# Editing an antibody Fv against the Escherichia coli toxin CbtA

Target, the cytoskeleton-binding toxin CbtA: MKTLPVLPGQAASSRPSPVEIWQILLSRLLDQHYGLTLNDTPFADERVIEQHIEAGISLCDAVNFLVEKYALVRTDQPGFSACTRSQLINSIDILRARRATGLMTRDNYRTVNNITLGKYPEAK

Starting Fv: VH: QVQLVQSGAEVKKPGSSVKVSCKASGYTFTDSMMSWVRQAPGQGLEYLGIIIVKNGNINYNEKFKGRVTITADKSTSTAYMELSSLRSEDTAVYYCARQLIYETPYSSNGFVWGQGTMVTVSS VL: DVVMTQSPLSLPVTLGQPASISCRSSQSLKYVDGPDELYWFQQRPGQSPRRLIYKVSNRDSGVPDRFSGSGSGTDFTLKISRVEAEDVGVYYCMQALKAPQTFGQGTKLEIK

Predicted complex (target, then binder):
């Protein structure tokens, strides 16, 4: 799910919440690499996302847990030597997803970086 | 109510193949996984593999290398397991089991087993 | 693969007495700060397995409260507080943290 409806009576936010950032990036990563949607995973539930953020789990680790739990196979791998290629995502995949979704701007770079690395729950 | 109804018992000769079906009802077939587990007489449970129905992603038990094929037909809500090059030690009850991808404390029927299909391999 | 080891493999019990089954995994089953990915199944004679316990300690619907699960990390226990005749069967632990899912060898519970 790449696009979320704006709730009635709510002005469009210039800065998405940590949960919204996870939803945007998880949706992109699952679709791009595994052919799944948020609704195919526990992350359909915002409370699950909140729990991961509060536990300091990186976005990369959260996706890779699903990969190992279900033996997911990447659908976007080019075809030469797949026998040694990892099915896990890495930091480059995270950066590409951030770029593709507008989460690599000067205004949001640091905040999004902290949220994806599991460093956000201590907002003071 | 979640139900899994498997095809009937089969008697097979060594070297042949068997294909067991598992018809699912009572839930959205594409929202779950289907696993296959077998049990030889008097023995424990042995995992064969699992399919994520939505995208066709499959994990197989390496022990069966190339002898097991798991498929799913979304249009009939039916999963299949085919075991080839049968041997006498493949005599077992074969179970399908539906697993929820995500379980909460409010979930029910998160892991439901079919009734089993006896496959007998003898000459 | 994660190896699951049960003990004992055979468990004769007197009716009305407690029973305890141990399950050990070759690696930690911890996921986040939530419950570990450890499951218990019961198979009565001549029946399909049914799940008793999910994520260490949560009873499935219809499972009597005399069944309880506990443990963390690599060591887990299924307890039956007072064994009844219908509890005869084989009990399996299973991990679902990493594919492939793996079962313990089974513990056959029987009445003395």
């Amino acid at each position: 799910m790449k696009t979320l409806p704006v709730l009635p009576g709510q002005a469009a936010s210039s800065r998405p919440s940590p949960v919204e950032i996870w939803q945007i990036l998880l949706s992109r990563l699952l679709d791009q690499h595994y052919g799944l949607t948020l609704n195919d995973t526990p992350f359909a539930d915002e409370r699950v996302i909140e729990q991961h953020i509060e536990a300091g789990i990186s976005l990369c680790d959260a996706v890779n847990f699903l990969v190992e739990k279900y033996a997911l196979v990447r659908t976007d791998q080019p075809g030469f030597s797949a026998c040694t290629r990892s099915q896990l995502i890495n930091s480059i995949d995270i950066l590409r997803a951030r770029r593709a979704t507008g989460l690599m701007t000067r205004d949001n770079y640091r905040t999004v970086n902290n949220i994806t690395l599991g460093k956000y729950p201590e907002a003071k | 109510q979640v139900q899994l109804v498997q095809s009937g018992a089969e008697v097979k000769k060594p070297g042949s193949s068997v294909k067991v079906s598992c018809k699912a009802s009572g839930y959205t077939f594409t929202d779950s996984m289907m696993s296959w587990v077998r049990q030889a007489p008097g023995q424990g449970l042995e995992y064969l593999g699992i399919i994520i129905v939505k995208n066709g992603n499959i994990n197989y038990n390496e022990k069966f290398k190339g002898r097991v094929t798991i498929t799913a037909d979304k249009s009939t809500s039916t999963a299949y397991m085919e075991l080839s090059s049968l041997r006498s030690e493949d005599t077992a009850v074969y179970y399908c089991a539906r697993q929820l991808i995500y379980e909460t404390p409010y979930s029910s029927n998160g892991f439901v087993w079919g009734q089993g299909t006896m496959v007998t391999v003898s000459s | 693969d994660v190896v699951m080891t049960q003990s004992p493999l055979s468990l004769p019990v007197t009716l009305g007495q407690p029973a305890s089954i141990s399950c050990r995994s070759s690696q930690s089953l911890k996921y986040v700060d939530g419950p570990d990915e450890l499951y218990w199944f019961q198979q009565r004679p001549g029946q399909s397995p049914r799940r008793l316990i999910y994520k260490v300690s949560n009873r499935d619907s219809g499972v009597p409260d005399r069944f309880s699960g506990s443990g963390s990390g690599t060591d887990f226990t299924l307890k039956i507080s007072r064994v009844e005749a219908e509890d005869v069967g084989v009990y399996y632990c299973m991990q679902a943290l990493k594919a492939p899912q793996t079962f313990g060898q089974g513990t056959k519970l029987e009445i003395k």

All structures and changes in binding were computed, not measured. Binder residues carry the prefix H: (heavy chain) or L: (light chain) and are numbered sequentially along each chain; unprefixed residues belong to CbtA.

The site was largely helical. In the starting model, the heavy chain covered L36, D40, P42 and Y70 through V73, with a salt bridge from H:K54 to D40. The light chain lay against H52, I57 and F65 and made polar contacts with E68 and K69.

## The region around K69 and Y70

With L:E37D introduced, the predicted affinity for CbtA rose, and the edit was kept. This CDR-L1 position formed a salt bridge with K69 both before and after. The shorter aspartate may have held the charge in place with less flexibility, although the contacts alone did not explain the gain.

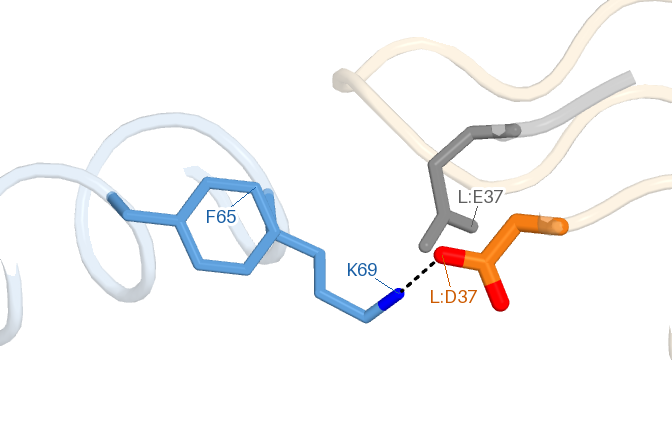
L:E37D beside F65 and K69, with the old side chain in gray, the new one in orange and target residues in blue. These views use one predicted model apiece and draw its polar contacts as dashes; some don't hold up in repeat predictions, and the text doesn't count them.

The binder bearing L:A99Y was predicted to underperform the best design so far and was dropped. The CDR-L3 alanine had packed against A71 and made backbone-to-backbone hydrogen bonds with E68 and K69. Tyrosine kept the packing but lost those bonds, and new hydrogen bonds from H:N59 to A71 and H:Y102 to R47 apparently did not compensate.

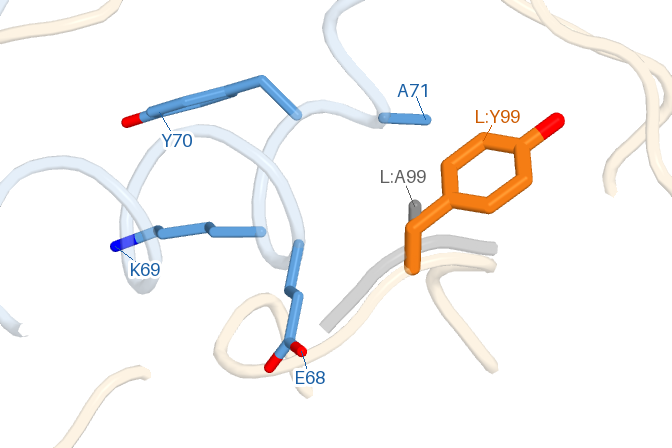
L:A99Y with E68, K69, Y70 and A71.

H:I52L left the binder's expected potency about equal to that of the best design so far, so isoleucine stayed. In CDR-H2 it had only grazed L36, Y70 and L72, whereas leucine rested against L36. Elsewhere, L:K98 gained a salt bridge with E68 while H:Y102 lost its hydrogen bond to D45, suggesting an even trade.

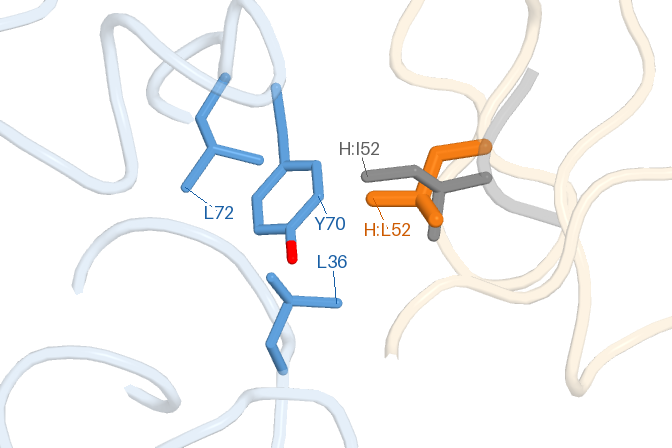
H:I52L near L36, Y70 and L72.

Under H:M34I+L:D33G+L:A99M, the modelled interface became neither stronger nor weaker, and the mutant was set aside. Neither side chain at the CDR-H1 position made lasting contact with CbtA. In CDR-L1, L:D33 had packed against V48, which glycine only brushed. L:M99 lay against Y70 and lacked the alanine's backbone bonds. Because the edits came together, a cost from one could have been masked by another.

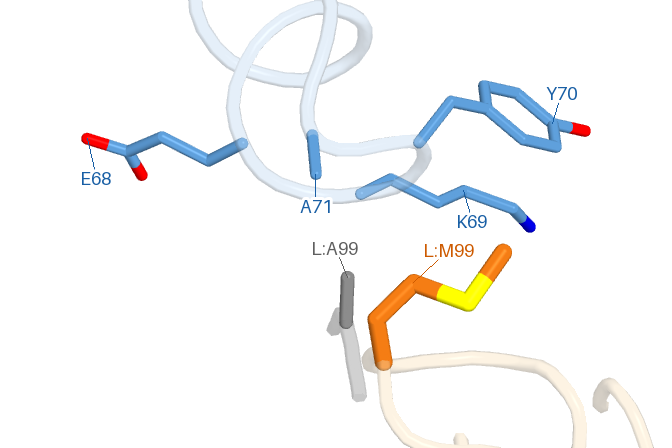
L:A99M with E68, K69, Y70 and A71.

The L:A99R mutant's computed binding fell far below that of the best design so far, and alanine was retained. Arginine packed against K69 and Y70 and hydrogen-bonded to the K69 backbone, but the backbone-to-backbone pairing disappeared, as did the bond from H:N57 to A71. All three larger replacements had lost that pairing; a positive charge beside K69 may explain why arginine fared especially badly.

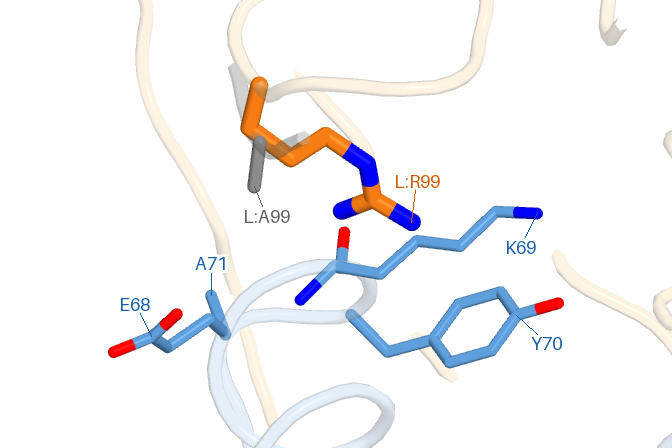
L:A99R with E68, K69, Y70 and A71.

## Light-chain loops near I57, F65 and Y70

With L:V32Q introduced, predicted affinity fell, and the edit was discarded. The CDR-L1 valine had nestled among H52, A55 and I57, but glutamine kept only I57, and L:A99 lost its packing against A71. A compact, nonpolar side chain probably suited this patch better than a long, polar one.

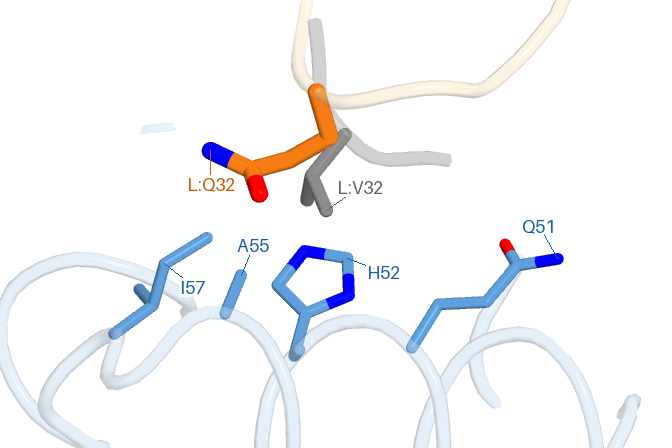
L:V32Q beside Q51, H52, A55 and I57.

The binder bearing L:Q101R underperformed the best design so far in the prediction and was not kept. The CDR-L3 glutamine had made no stable target contact. Arginine scarcely reached Y70, and the packing of L:A99 against A71 was lost. Its bulk and charge may have disturbed the loop while adding little.

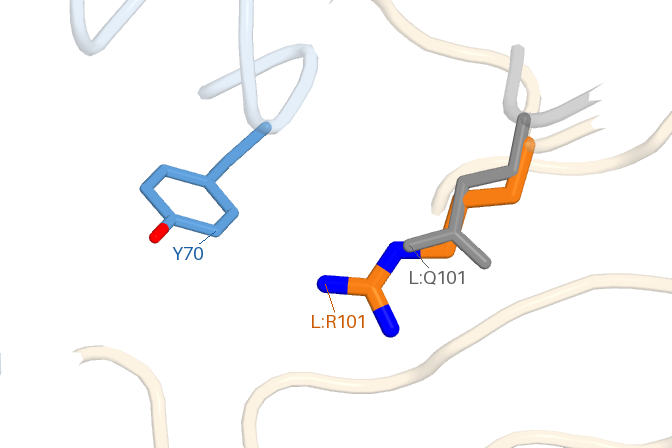
L:Q101R near Y70.

L:D33Y was expected to leave the binder about as potent as the best design so far, and aspartate remained. Where aspartate had touched V48, tyrosine spread across P42, V48, Q51, H52 and F65, while H:I101 lost contact with D40. The contacts did not make clear why the wider coverage brought no gain.

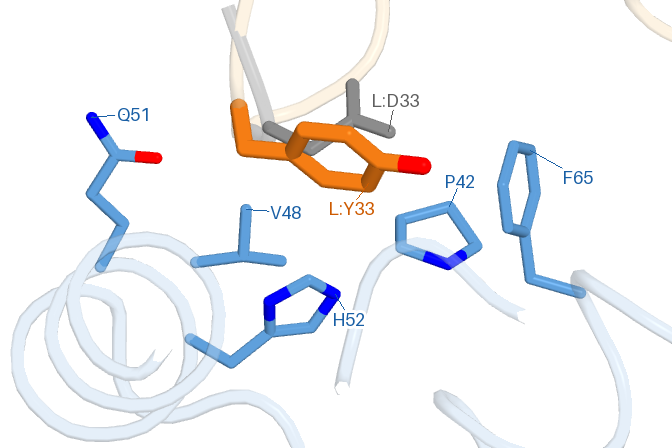
L:D33Y among P42, V48, Q51, H52 and F65.

Under L:L97Y, the modelled interface became stronger, and the edit was carried forward. Both leucine and tyrosine at this CDR-L3 position leaned on F65. An interaction between aromatic rings might have helped, but no new partner appeared to account for the improvement.

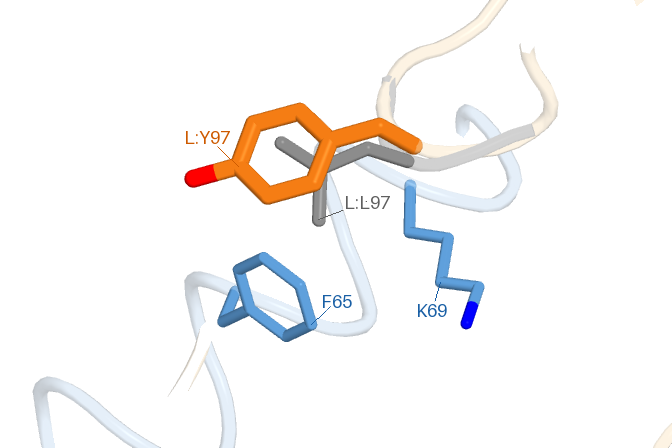
L:L97Y beside F65 and K69.

## CDR-H2 and the L36 patch

The H:I52F mutant's computed binding trailed that of the best design so far, and the edit was dropped. Phenylalanine pressed against L36, Y70 and L72, which isoleucine had only skimmed. However, H:N57 lost its hydrogen bond to A71 and its contact with L72, H:K54 no longer packed against D40, and H:D31 came near the like-charged D40. Given that leucine was tolerated, the larger ring probably gained its contacts at its neighbours' expense.

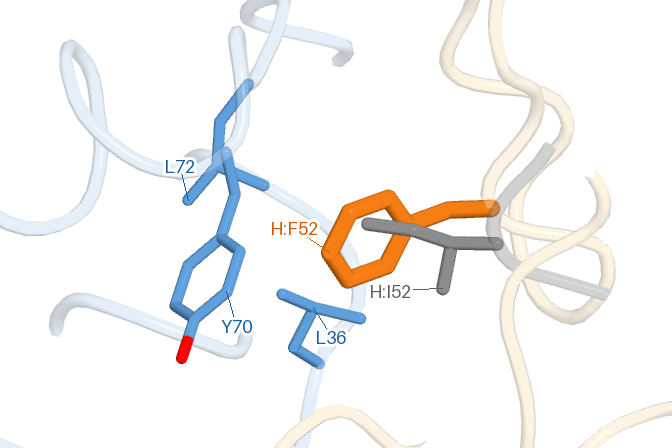
H:I52F with L36, Y70 and L72.

## The surface from V48 to K69

With L:V32H introduced, predicted affinity declined, so valine stayed. It had contacted Q51, H52, A55 and I57, whereas histidine reached only I57. Heavy-chain contacts also shifted, including loss of the bond from H:Y102 to D45. As with glutamine, a larger, more polar residue seemed to fit the patch poorly.

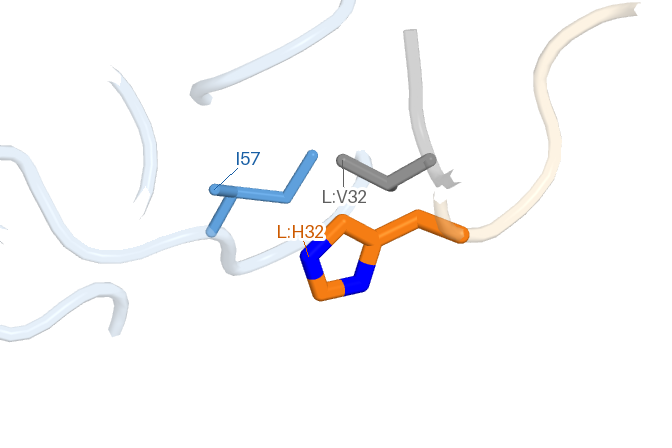
L:V32H beside I57, with the old binder laid onto the new pose.

The binder bearing L:Y31K was predicted to fall short of the best design so far and was discarded. The CDR-L1 tyrosine had hydrogen-bonded to H52 and packed against H52, I57 and F65. Lysine gave up these contacts and put its positive charge near K69, while L:Y97 lost contact with F65. Lost packing and repulsion both plausibly contributed.

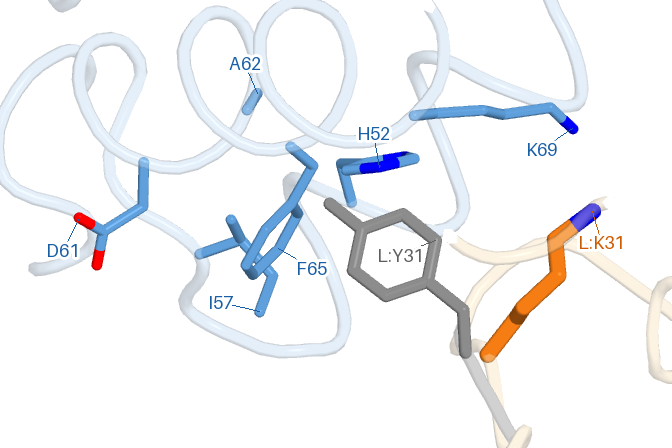
L:Y31K with H52, I57, D61, A62, F65 and K69.

L:K98E lowered the binder's expected potency relative to the best design so far and was not adopted. The CDR-L3 lysine had made only glancing contact with E68 and K69. Glutamate placed a negative charge close to E68, and the bond from H:Y102 to D45 was lost. The likely repulsion suggested that charge mattered even at the edge of the interface.

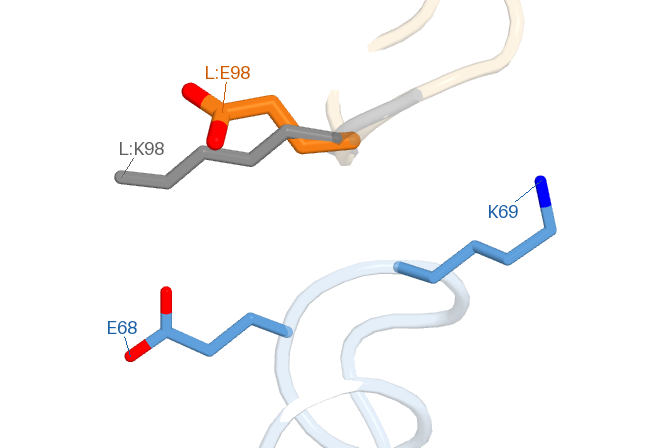
L:K98E near E68 and K69.

Under L:D33S, the modelled interface kept about the same strength, and the edit was left out. Aspartate now only brushed the target, whereas serine packed against V48 and Q51. That gain may have been offset as L:V32 lost contact with Q51 and H52 and H:Y102 lost its bond to D45.

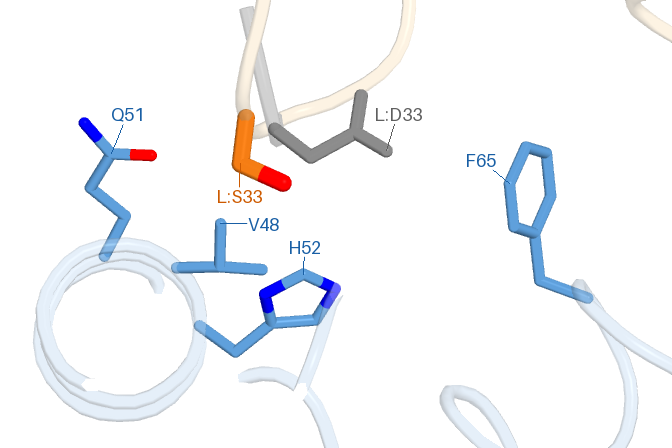
L:D33S with V48, Q51, H52 and F65.

The L:D33G+L:G34L+L:Y97L mutant's computed binding surpassed that of the best design so far, and all three edits were kept. L:G33 stayed at the margin, like the aspartate before it. Next to it in CDR-L1, L:G34 had hardly reached Q51, but leucine settled onto the hydrophobic P42, V48 and F65. The restored L:L97 still contacted F65. H:K54 lost its packing against D40, and H:Y102 its bond to D45. The new nonpolar packing, perhaps eased by a flexible neighbouring glycine, was a plausible source of the gain, but no mutant isolated it.

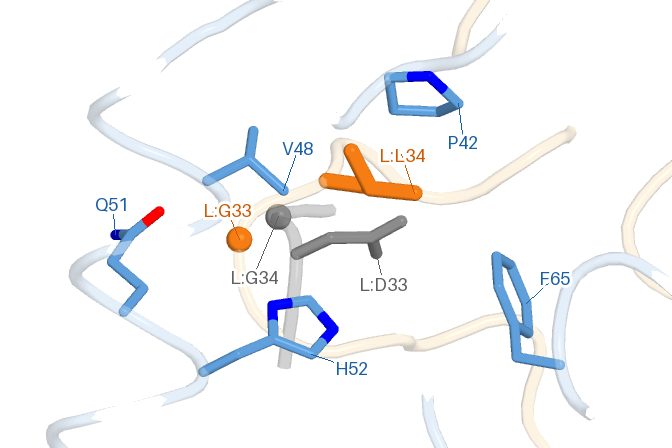
L:G34L+L:D33G with P42, V48, Q51, H52 and F65.

## The interface as a whole

The best design overall differed from the start by L:D33G+L:G34L+L:E37D. It was predicted to bind far better than the starting Fv, and its interface was modelled with confidence.

Final Fv: VH: QVQLVQSGAEVKKPGSSVKVSCKASGYTFTDSMMSWVRQAPGQGLEYLGIIIVKNGNINYNEKFKGRVTITADKSTSTAYMELSSLRSEDTAVYYCARQLIYETPYSSNGFVWGQGTMVTVSS VL: DVVMTQSPLSLPVTLGQPASISCRSSQSLKYVGLPDDLYWFQQRPGQSPRRLIYKVSNRDSGVPDRFSGSGSGTDFTLKISRVEAEDVGVYYCMQALKAPQTFGQGTKLEIK

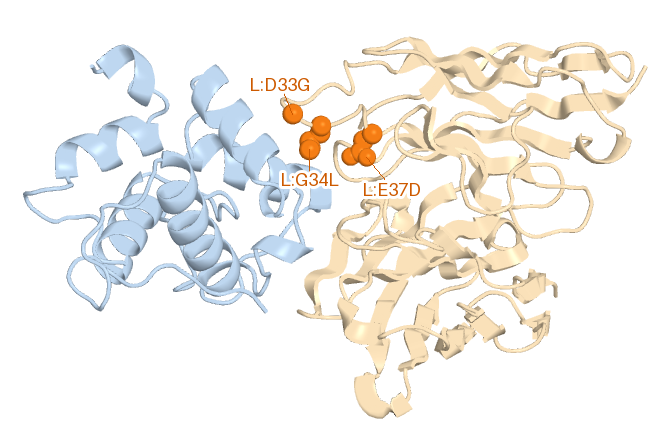
The whole final complex, with CbtA in pale blue, the binder in pale orange and side chains that differ from the start as orange spheres.

The predictions favored a binder that paired charges at K69 and D40 and covered the nonpolar surface around F65. In the heavy chain, H:K54 formed the salt bridge with D40, H:N55 and H:N57 hydrogen-bonded to the target backbone, H:M33 and H:I101 covered Y70, and H:Y102 lay over P42. None of these positions was varied, so their roles rested on modelled contacts alone.

In the light chain, the predictions favored a short acid at L:37 facing K69, tyrosine at L:31 against H52 and F65, compact valine at L:32, and alanine at L:99, whose backbone paired with E68 and K69. Leucine at L:34 was favored as part of a combination. F65 accepted leucine or tyrosine at L:97, and L:33 tolerated both small and aromatic residues. The predictions argued against positive charge near K69, negative charge near E68, arginine at L:101, larger polar residues at L:32, and aromatic bulk at H:52 or L:99, where it came with the loss of hydrogen bonds to the target backbone.